A binder for this site on SdhE, an FAD assembly factor from a Candidatus Competibacteraceae bacterium, faces a mostly helical surface that mixes nonpolar, polar and charged side chains. It has to cover the greasy patches without leaving buried polar groups unpaired. All structures and binding effects here come from computation, not experiment.

Target sequence: MKELDLLTLGYLERHYAAASAEERQAFAELLELQDPVLMSYMVGRATPAEPITAKVVNVMRTLLNDADAS

Starting nanobody: QVQLVESGGGLVQAGGSLRLSCAASRSSFSILIMGWYRQAPGKQRELVADISGDGGTFYADSVKGRFTIARDNAKNTAYLQMNSLKPEDTAVYYCNAIFDGDTVRNLWGQGTQVTVSS

Structure prediction before any mutation:
């Protein structure tokens, strides 16, 4: 899904290098999800139960807001 | 199709060294991140080290100064040099690759046992 690829590549480009070990692991685990589940997290229909995973999702959501601002 | 081929584990005495290798086969895709996770019995898998295509490295606090990750982009291979090994380093070590093909994908190796005896 092209929208998800933009968010995942954007996170890798902008946030991954500064991420903690736990955040890097949570990001890798998000990539294992099926696209509809991951998209539901990105659009705010659902939020992961794990706090670290929710933090990574919140950062990825800001990439949508940044795209809207430009 | 991308597959990961791991090697280099085994049994070593405390204070010893091992070198792990992980090669990405048939890699027409960009390999964005390569690294290792480890899982000890009864524990969650944890990131040990990773390396980006431009050479940026990351290490877990528990291994800083003892482990070194390197990458040979021509061979699509990462190496984990593990020095000053301790019994608490005993785990199965899994290679991980994040790559950009048709989609951004995550791959795991089969795992390599590392055992450090006291």
């Amino acid at each position: 899904m092209k929208e998800l690829d933009l968010l995942t590549l954007g996170y890798l480009e902008r946030h991954y290098a500064a991420a903690s070990a736990e955040e890097r692991q949570a990001f890798a685990e998000l990539l294992e999800l099926q696209d509809p589940v991951l998209m539901s997290y990105m659009v705010g229909r659902a939020t992961p139960a794990e706090p670290i995973t929710a933090k990574v999702v919140n950062v990825m959501r800001t990439l949508l807001n940044d795209a809207d601002a430009s | 199709q991308v597959q990961l081929v791991e090697s280099g584990g085994g049994l070593v005495q405390a204070g010893g060294s091992l070198r792990l290798s992980c090669a990405a086969s048939r890699s027409s895709f960009s390999i964005l991140i390569m690294g290792w996770y480890r899982q000890a019995p009864g524990k969650q898998r944890e990131l040990v080290a990773d390396i980006s295509g431009d050479g940026g490295t990351f290490y877990a606090d528990s291994v800083k100064g003892r482990f070194t990750i390197a990458r040979d982009n021509a061979k699509n291979t990462a190496y984990l040099q593990m020095n000053s090994l301790k019994p608490e380093d005993t785990a199965v070590y899994y290679c991980n690759a994040i790559f950009d093909g048709d989609t951004v994908r995550n791959l795991w190796g089969q795992g390599t046992q590392v055992t450090v005896s006291s």

Numbering runs sequentially along each chain, not by an antibody scheme, and residues are the binder's unless marked as the target's. Each design is built on and compared with the reference, the best so far, initially the starting nanobody.

## Design 1

Does glutamate in place of Phe58 do anything to binding?

Prediction: Yes, it weakens it. Both side chains rest against target Ala21 and Arg24 from CDR2, but the flat ring probably covers their nonpolar parts better than a flexible acid does.

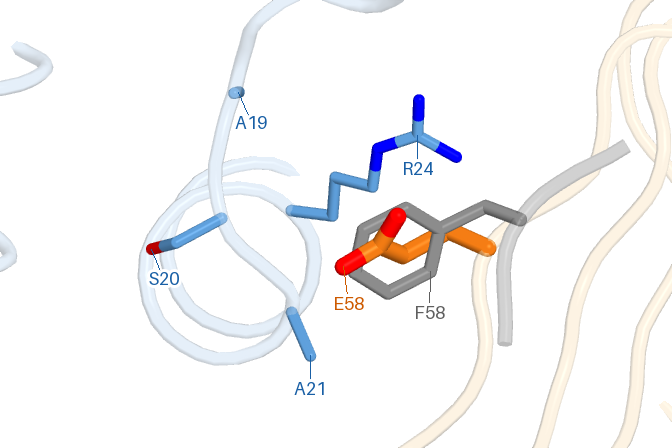
Glutamate (orange) in place of Phe58 (gray), with target Ala21 and Arg24 among the residues in blue. Throughout, dashed lines are the polar contacts of just the one model drawn; a bond that most other predictions lack is treated as absent in the text.

## Design 2

What do leucine in place of Asp50 and phenylalanine in place of Val104 do to affinity?

Prediction: They lower it. In CDR2, Asp50 hydrogen-bonds to target Tyr16 and forms a salt bridge with target Arg24, while Val104 in CDR3 touches target Leu9 and Leu31. The mutant docks differently, with Leu50 against target Ile52 and Lys55, and Phe104 against target Arg61 and Thr62. Neither mutation can be blamed individually.

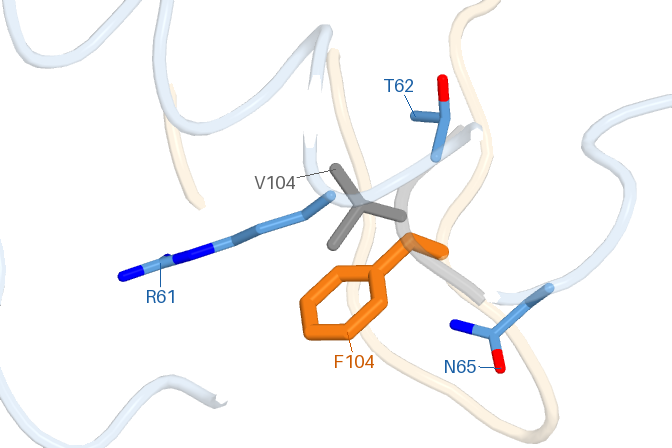
Phenylalanine in place of Val104 near target Arg61 and Thr62, with the old binder laid onto the new pose.

## Design 3

How does aspartate in place of Phe58 rate as a modification?

Prediction: Very harmful, most likely. The ring that covers target Ala21 and Arg24 is gone, and no reliable binding arrangement emerges to explain the loss further.

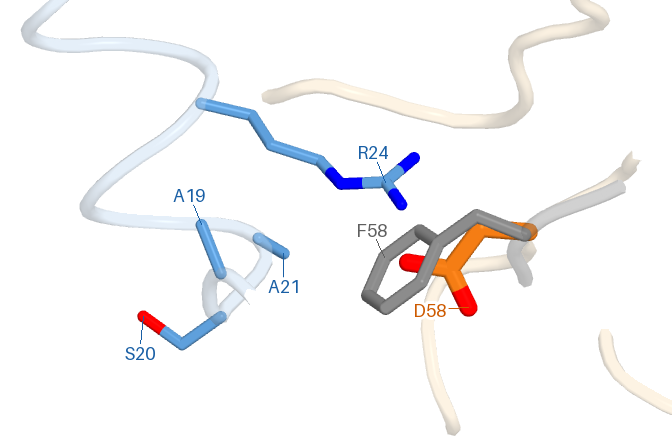
Aspartate in place of Phe58, with target Ala21 and Arg24.

## Design 4

Which way does affinity move with leucine in place of Ile33?

Prediction: Upward, making this the reference. Either CDR1 residue lies against target Tyr16, but leucine's different branching may seat the binder better. Tyr37 gains a hydrogen bond to the target's Arg24 backbone, Ile98 shifts from target Phe27 to Leu12, and Trp108 trades a hydrogen bond with target Glu32 for contact with target Ala28.

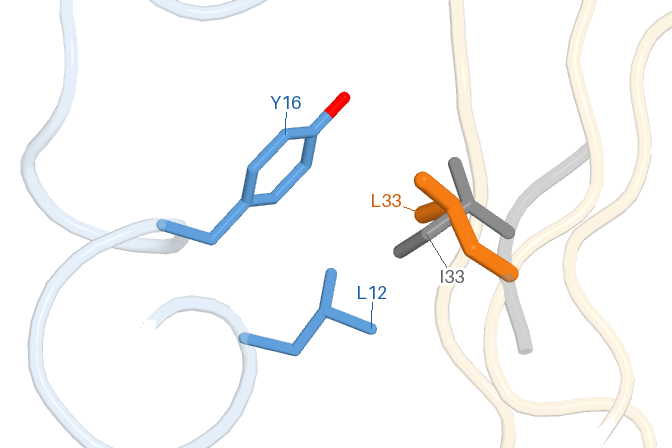
Leucine in place of Ile33, with target Leu12 and Tyr16.

## Design 5

With glutamine in place of Leu33 and leucine in place of Phe58, does binding go down?

Prediction: Yes, it drops. Both positions keep their target partners, though Tyr37 loses its hydrogen bond. Added polarity beside target Tyr16, the missing ring beside target Arg24, or both could be responsible.

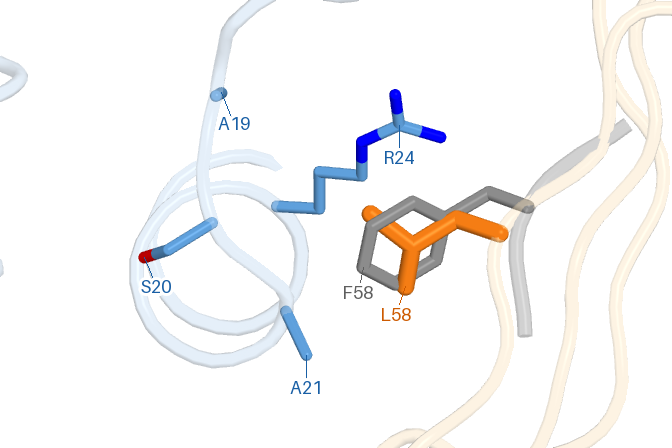
Leucine in place of Phe58, with target Ala21 and Arg24.

## Design 6

Do asparagine in place of Asp100 and serine in place of Asn106 affect binding at all?

Prediction: Not really, so the reference stands. In CDR3, position 100 only grazes target Leu9 either way. Ser106 still meets target Leu31 but lacks asparagine's hydrogen bond to the target's Ala28 backbone, and the Tyr37 bond also disappears. Neither bond seems essential.

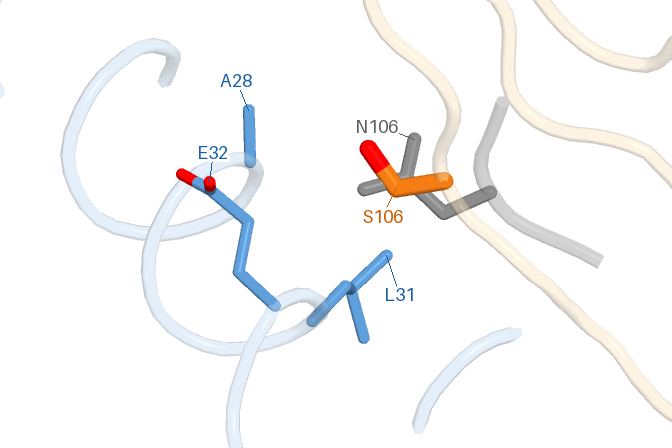
Serine in place of Asn106, with target Ala28, Leu31 and Glu32.

## Design 7

What does serine in place of Asp50 do to affinity?

Prediction: It lowers it sharply. The bonds to target Tyr16 and Arg24 vanish and the binder relocates, leaving Ser50 in faint contact with target Asn58 and Arg61. This suggests that the carboxylate anchors the original pose, consistent with the shift in design 2.

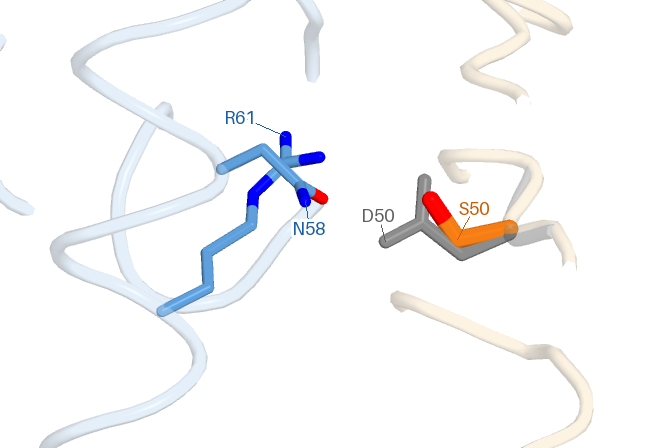
Serine in place of Asp50 near target Asn58 and Arg61, with the old binder laid onto the new pose.

## Design 8

How do arginine in place of Ser30 and glycine in place of Asp102 rate?

Prediction: Beneficial, most likely, and both enter the reference. Position 30 in CDR1 has no lasting target contact before or after. In CDR3, Gly102 gives up a marginal contact with target Asp5, and Thr103 loses its hydrogen bond to that residue. The contacts do not explain the gain, and neither mutation is tested alone.

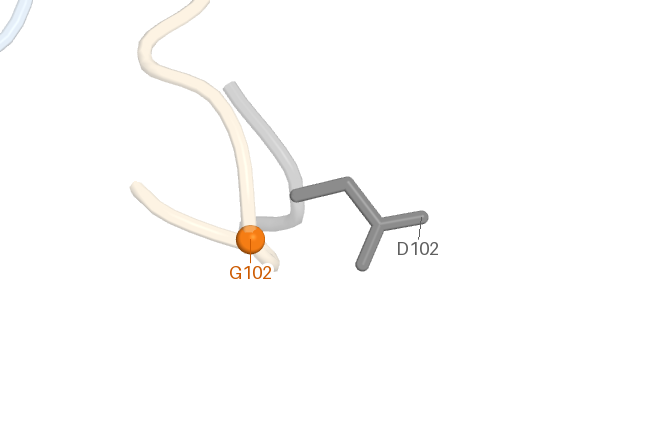
Glycine in place of Asp102, with no target residue close enough to draw.

## Design 9

Where does affinity go with glutamate in place of both Asp50 and Phe58?

Prediction: Steeply downward. The original pair engages target Tyr16, Ala21 and Arg24, whereas the mutant finds no convincing placement. This design alone cannot separate the two effects.

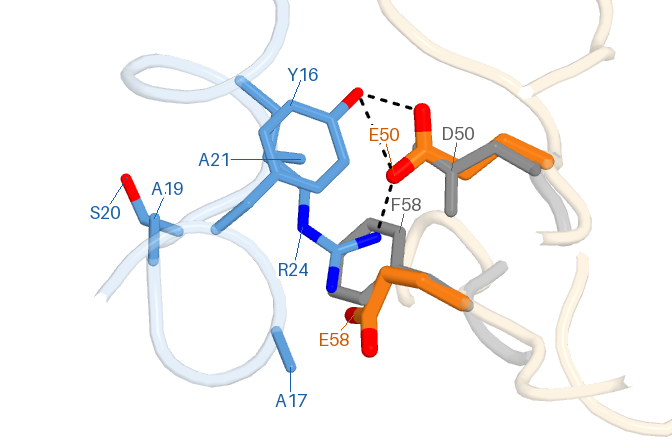
Glutamate in place of both Asp50 and Phe58, with target Tyr16, Ala21 and Arg24.

## Design 10

If the current reference receives aspartate in place of Phe58, does binding go down?

Prediction: Yes, it drops a long way. Asp58 forms a salt bridge with target Arg24, and Leu33 gains contact with target Leu12, but position 58 no longer reaches target Ala21. A charge pair apparently cannot replace the ring's broad surface.

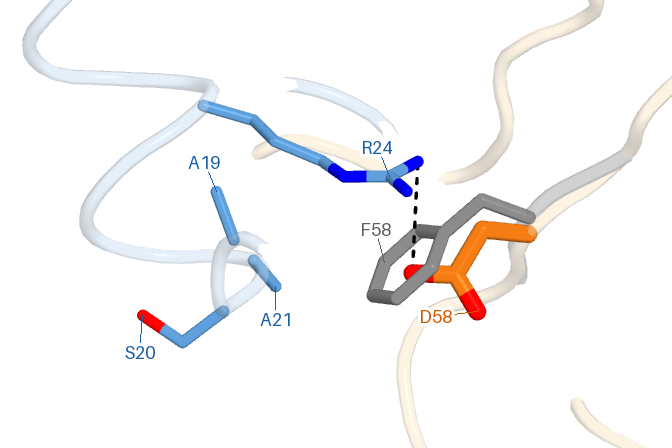
Aspartate in place of Phe58, with target Ala21 and Arg24.

## Design 11

Does tyrosine in place of Phe58 do anything to binding?

Prediction: Yes, it weakens it. Tyrosine keeps the contacts with target Ala21 and Arg24 and adds a hydrogen bond to that alanine's backbone, so the contacts leave the loss unexplained. Stripping water from the hydroxyl may cost more than the bond returns.

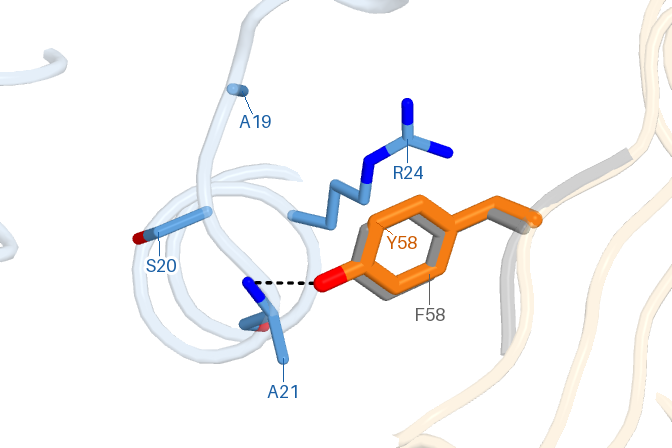
Tyrosine in place of Phe58, with target Ala21 and Arg24.

## Design 12

What do asparagine in place of Phe58 and tyrosine in place of Asp100 do to affinity?

Prediction: They lower it greatly, leaving no dependable pose. Losing the ring over target Ala21 and Arg24 is a plausible cause, since Asp100 only brushes target Leu9, but the bulky tyrosine could contribute.

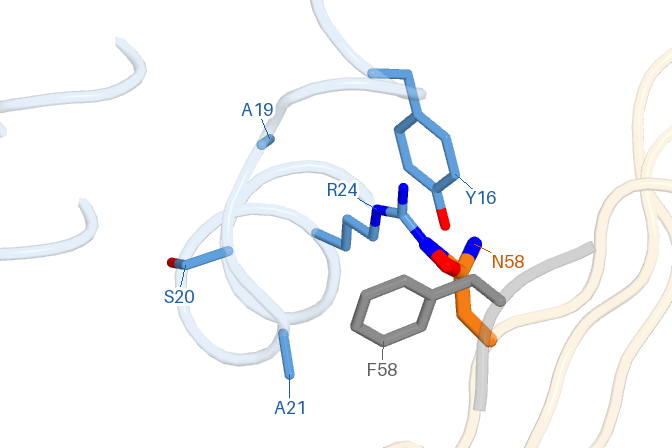
Asparagine in place of Phe58, with target Tyr16, Ala21 and Arg24.

## Design 13

How does glutamine in place of Asn106 rate?

Prediction: Beneficial, most likely, and it is carried forward. In the outgoing reference, Asn106 touches only target Leu31. Glutamine keeps that contact, lies against target Ala28 and hydrogen-bonds to its backbone, probably because the extra methylene improves its reach.

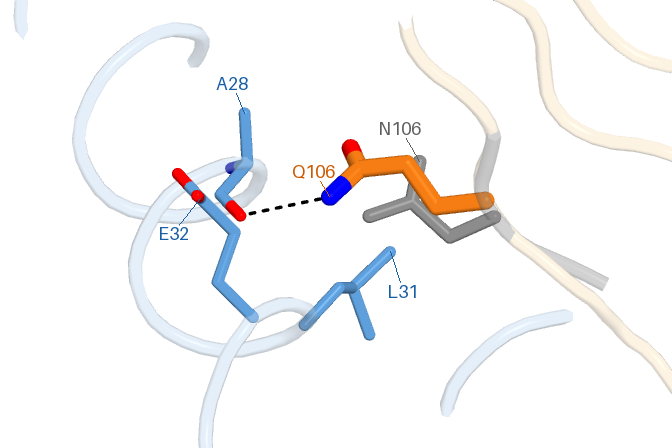
Glutamine in place of Asn106, with target Ala28, Leu31 and Glu32.

## Design 14

Which way does affinity move with aspartate in place of Leu33?

Prediction: Far downward, with no trustworthy pose. Leucine gives target Tyr16 a nonpolar neighbor, and burying a charge there is probably costly.

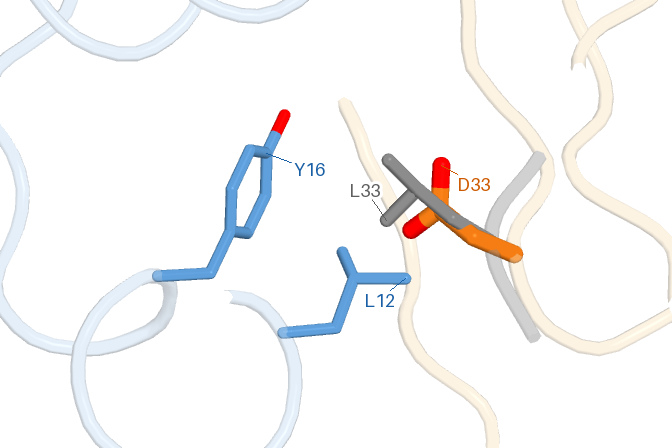
Aspartate in place of Leu33 near target Leu12 and Tyr16, with the variant laid onto the earlier pose.

## Design 15

With Gln106 present, does aspartate in place of Phe58 reduce binding?

Prediction: Yes, severely. Asp58 again pairs with target Arg24 and loses target Ala21, so the gain in CDR3 does not appear to make the ring dispensable.

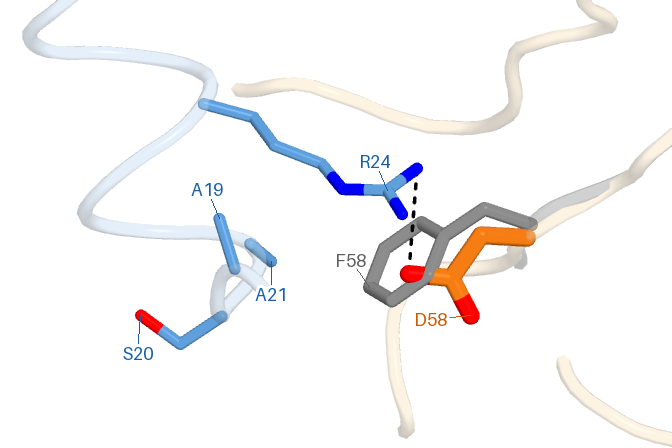
Aspartate in place of Phe58, with target Ala21 and Arg24.

## Design 16

Does glutamate in place of Asp50 alone change binding?

Prediction: Not really, and the reference keeps aspartate. The longer acid preserves the packing and hydrogen bond with target Tyr16 and the salt bridge with target Arg24. The loss in design 9 therefore probably stems from Glu58 or from the combination.

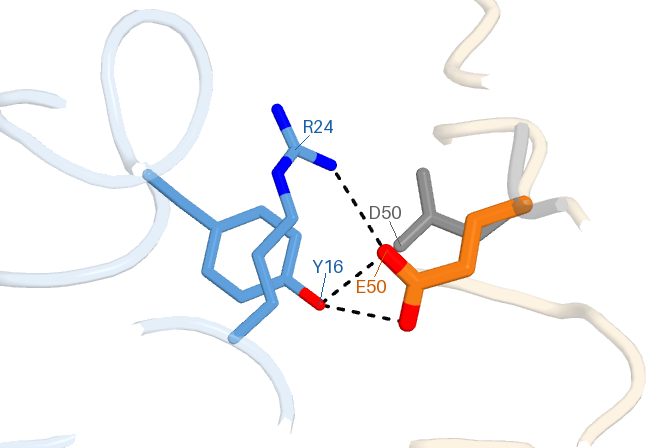
Glutamate in place of Asp50, with target Tyr16 and Arg24.

## What this target wants

Design 13 is the best overall and is predicted to bind far better than the start. It carries arginine in place of Ser30, leucine in place of Ile33, glycine in place of Asp102 and glutamine in place of Asn106.

Final sequence: QVQLVESGGGLVQAGGSLRLSCAASRSSFRILLMGWYRQAPGKQRELVADISGDGGTFYADSVKGRFTIARDNAKNTAYLQMNSLKPEDTAVYYCNAIFDGGTVRQLWGQGTQVTVSS

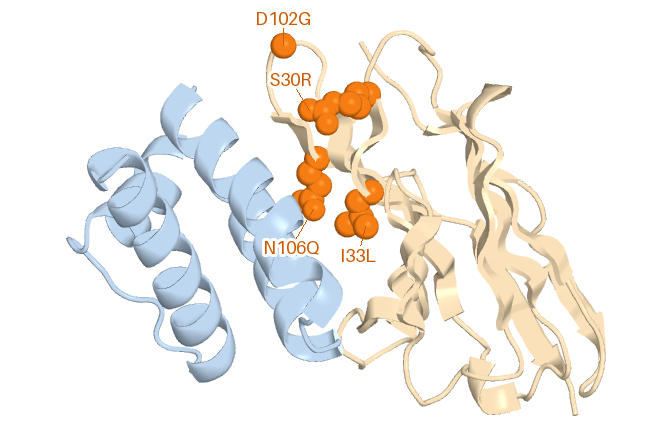
The final complex, with the target pale blue, the binder pale orange and the mutated side chains as orange spheres.

The predictions favor an interface centered on target Tyr16, Ala21 and Arg24, met by leucine at binder position 33, either acid at 50 and phenylalanine at 58. They also favor glutamine at 106, reaching target Ala28 and Leu31, and Arg30 with Gly102 as a pair, although neither holds a steady contact. Around these, Leu32, Ile98 and Val104 cover target Leu9 and Leu12, while framework residues Tyr37, Arg45, Leu47 and Trp108 line the stretch from target Arg24 to Glu32.

The predictions disfavor an acid at 33, removing the acid at 50, and every tested replacement of Phe58, even those that add a salt bridge or hydrogen bond.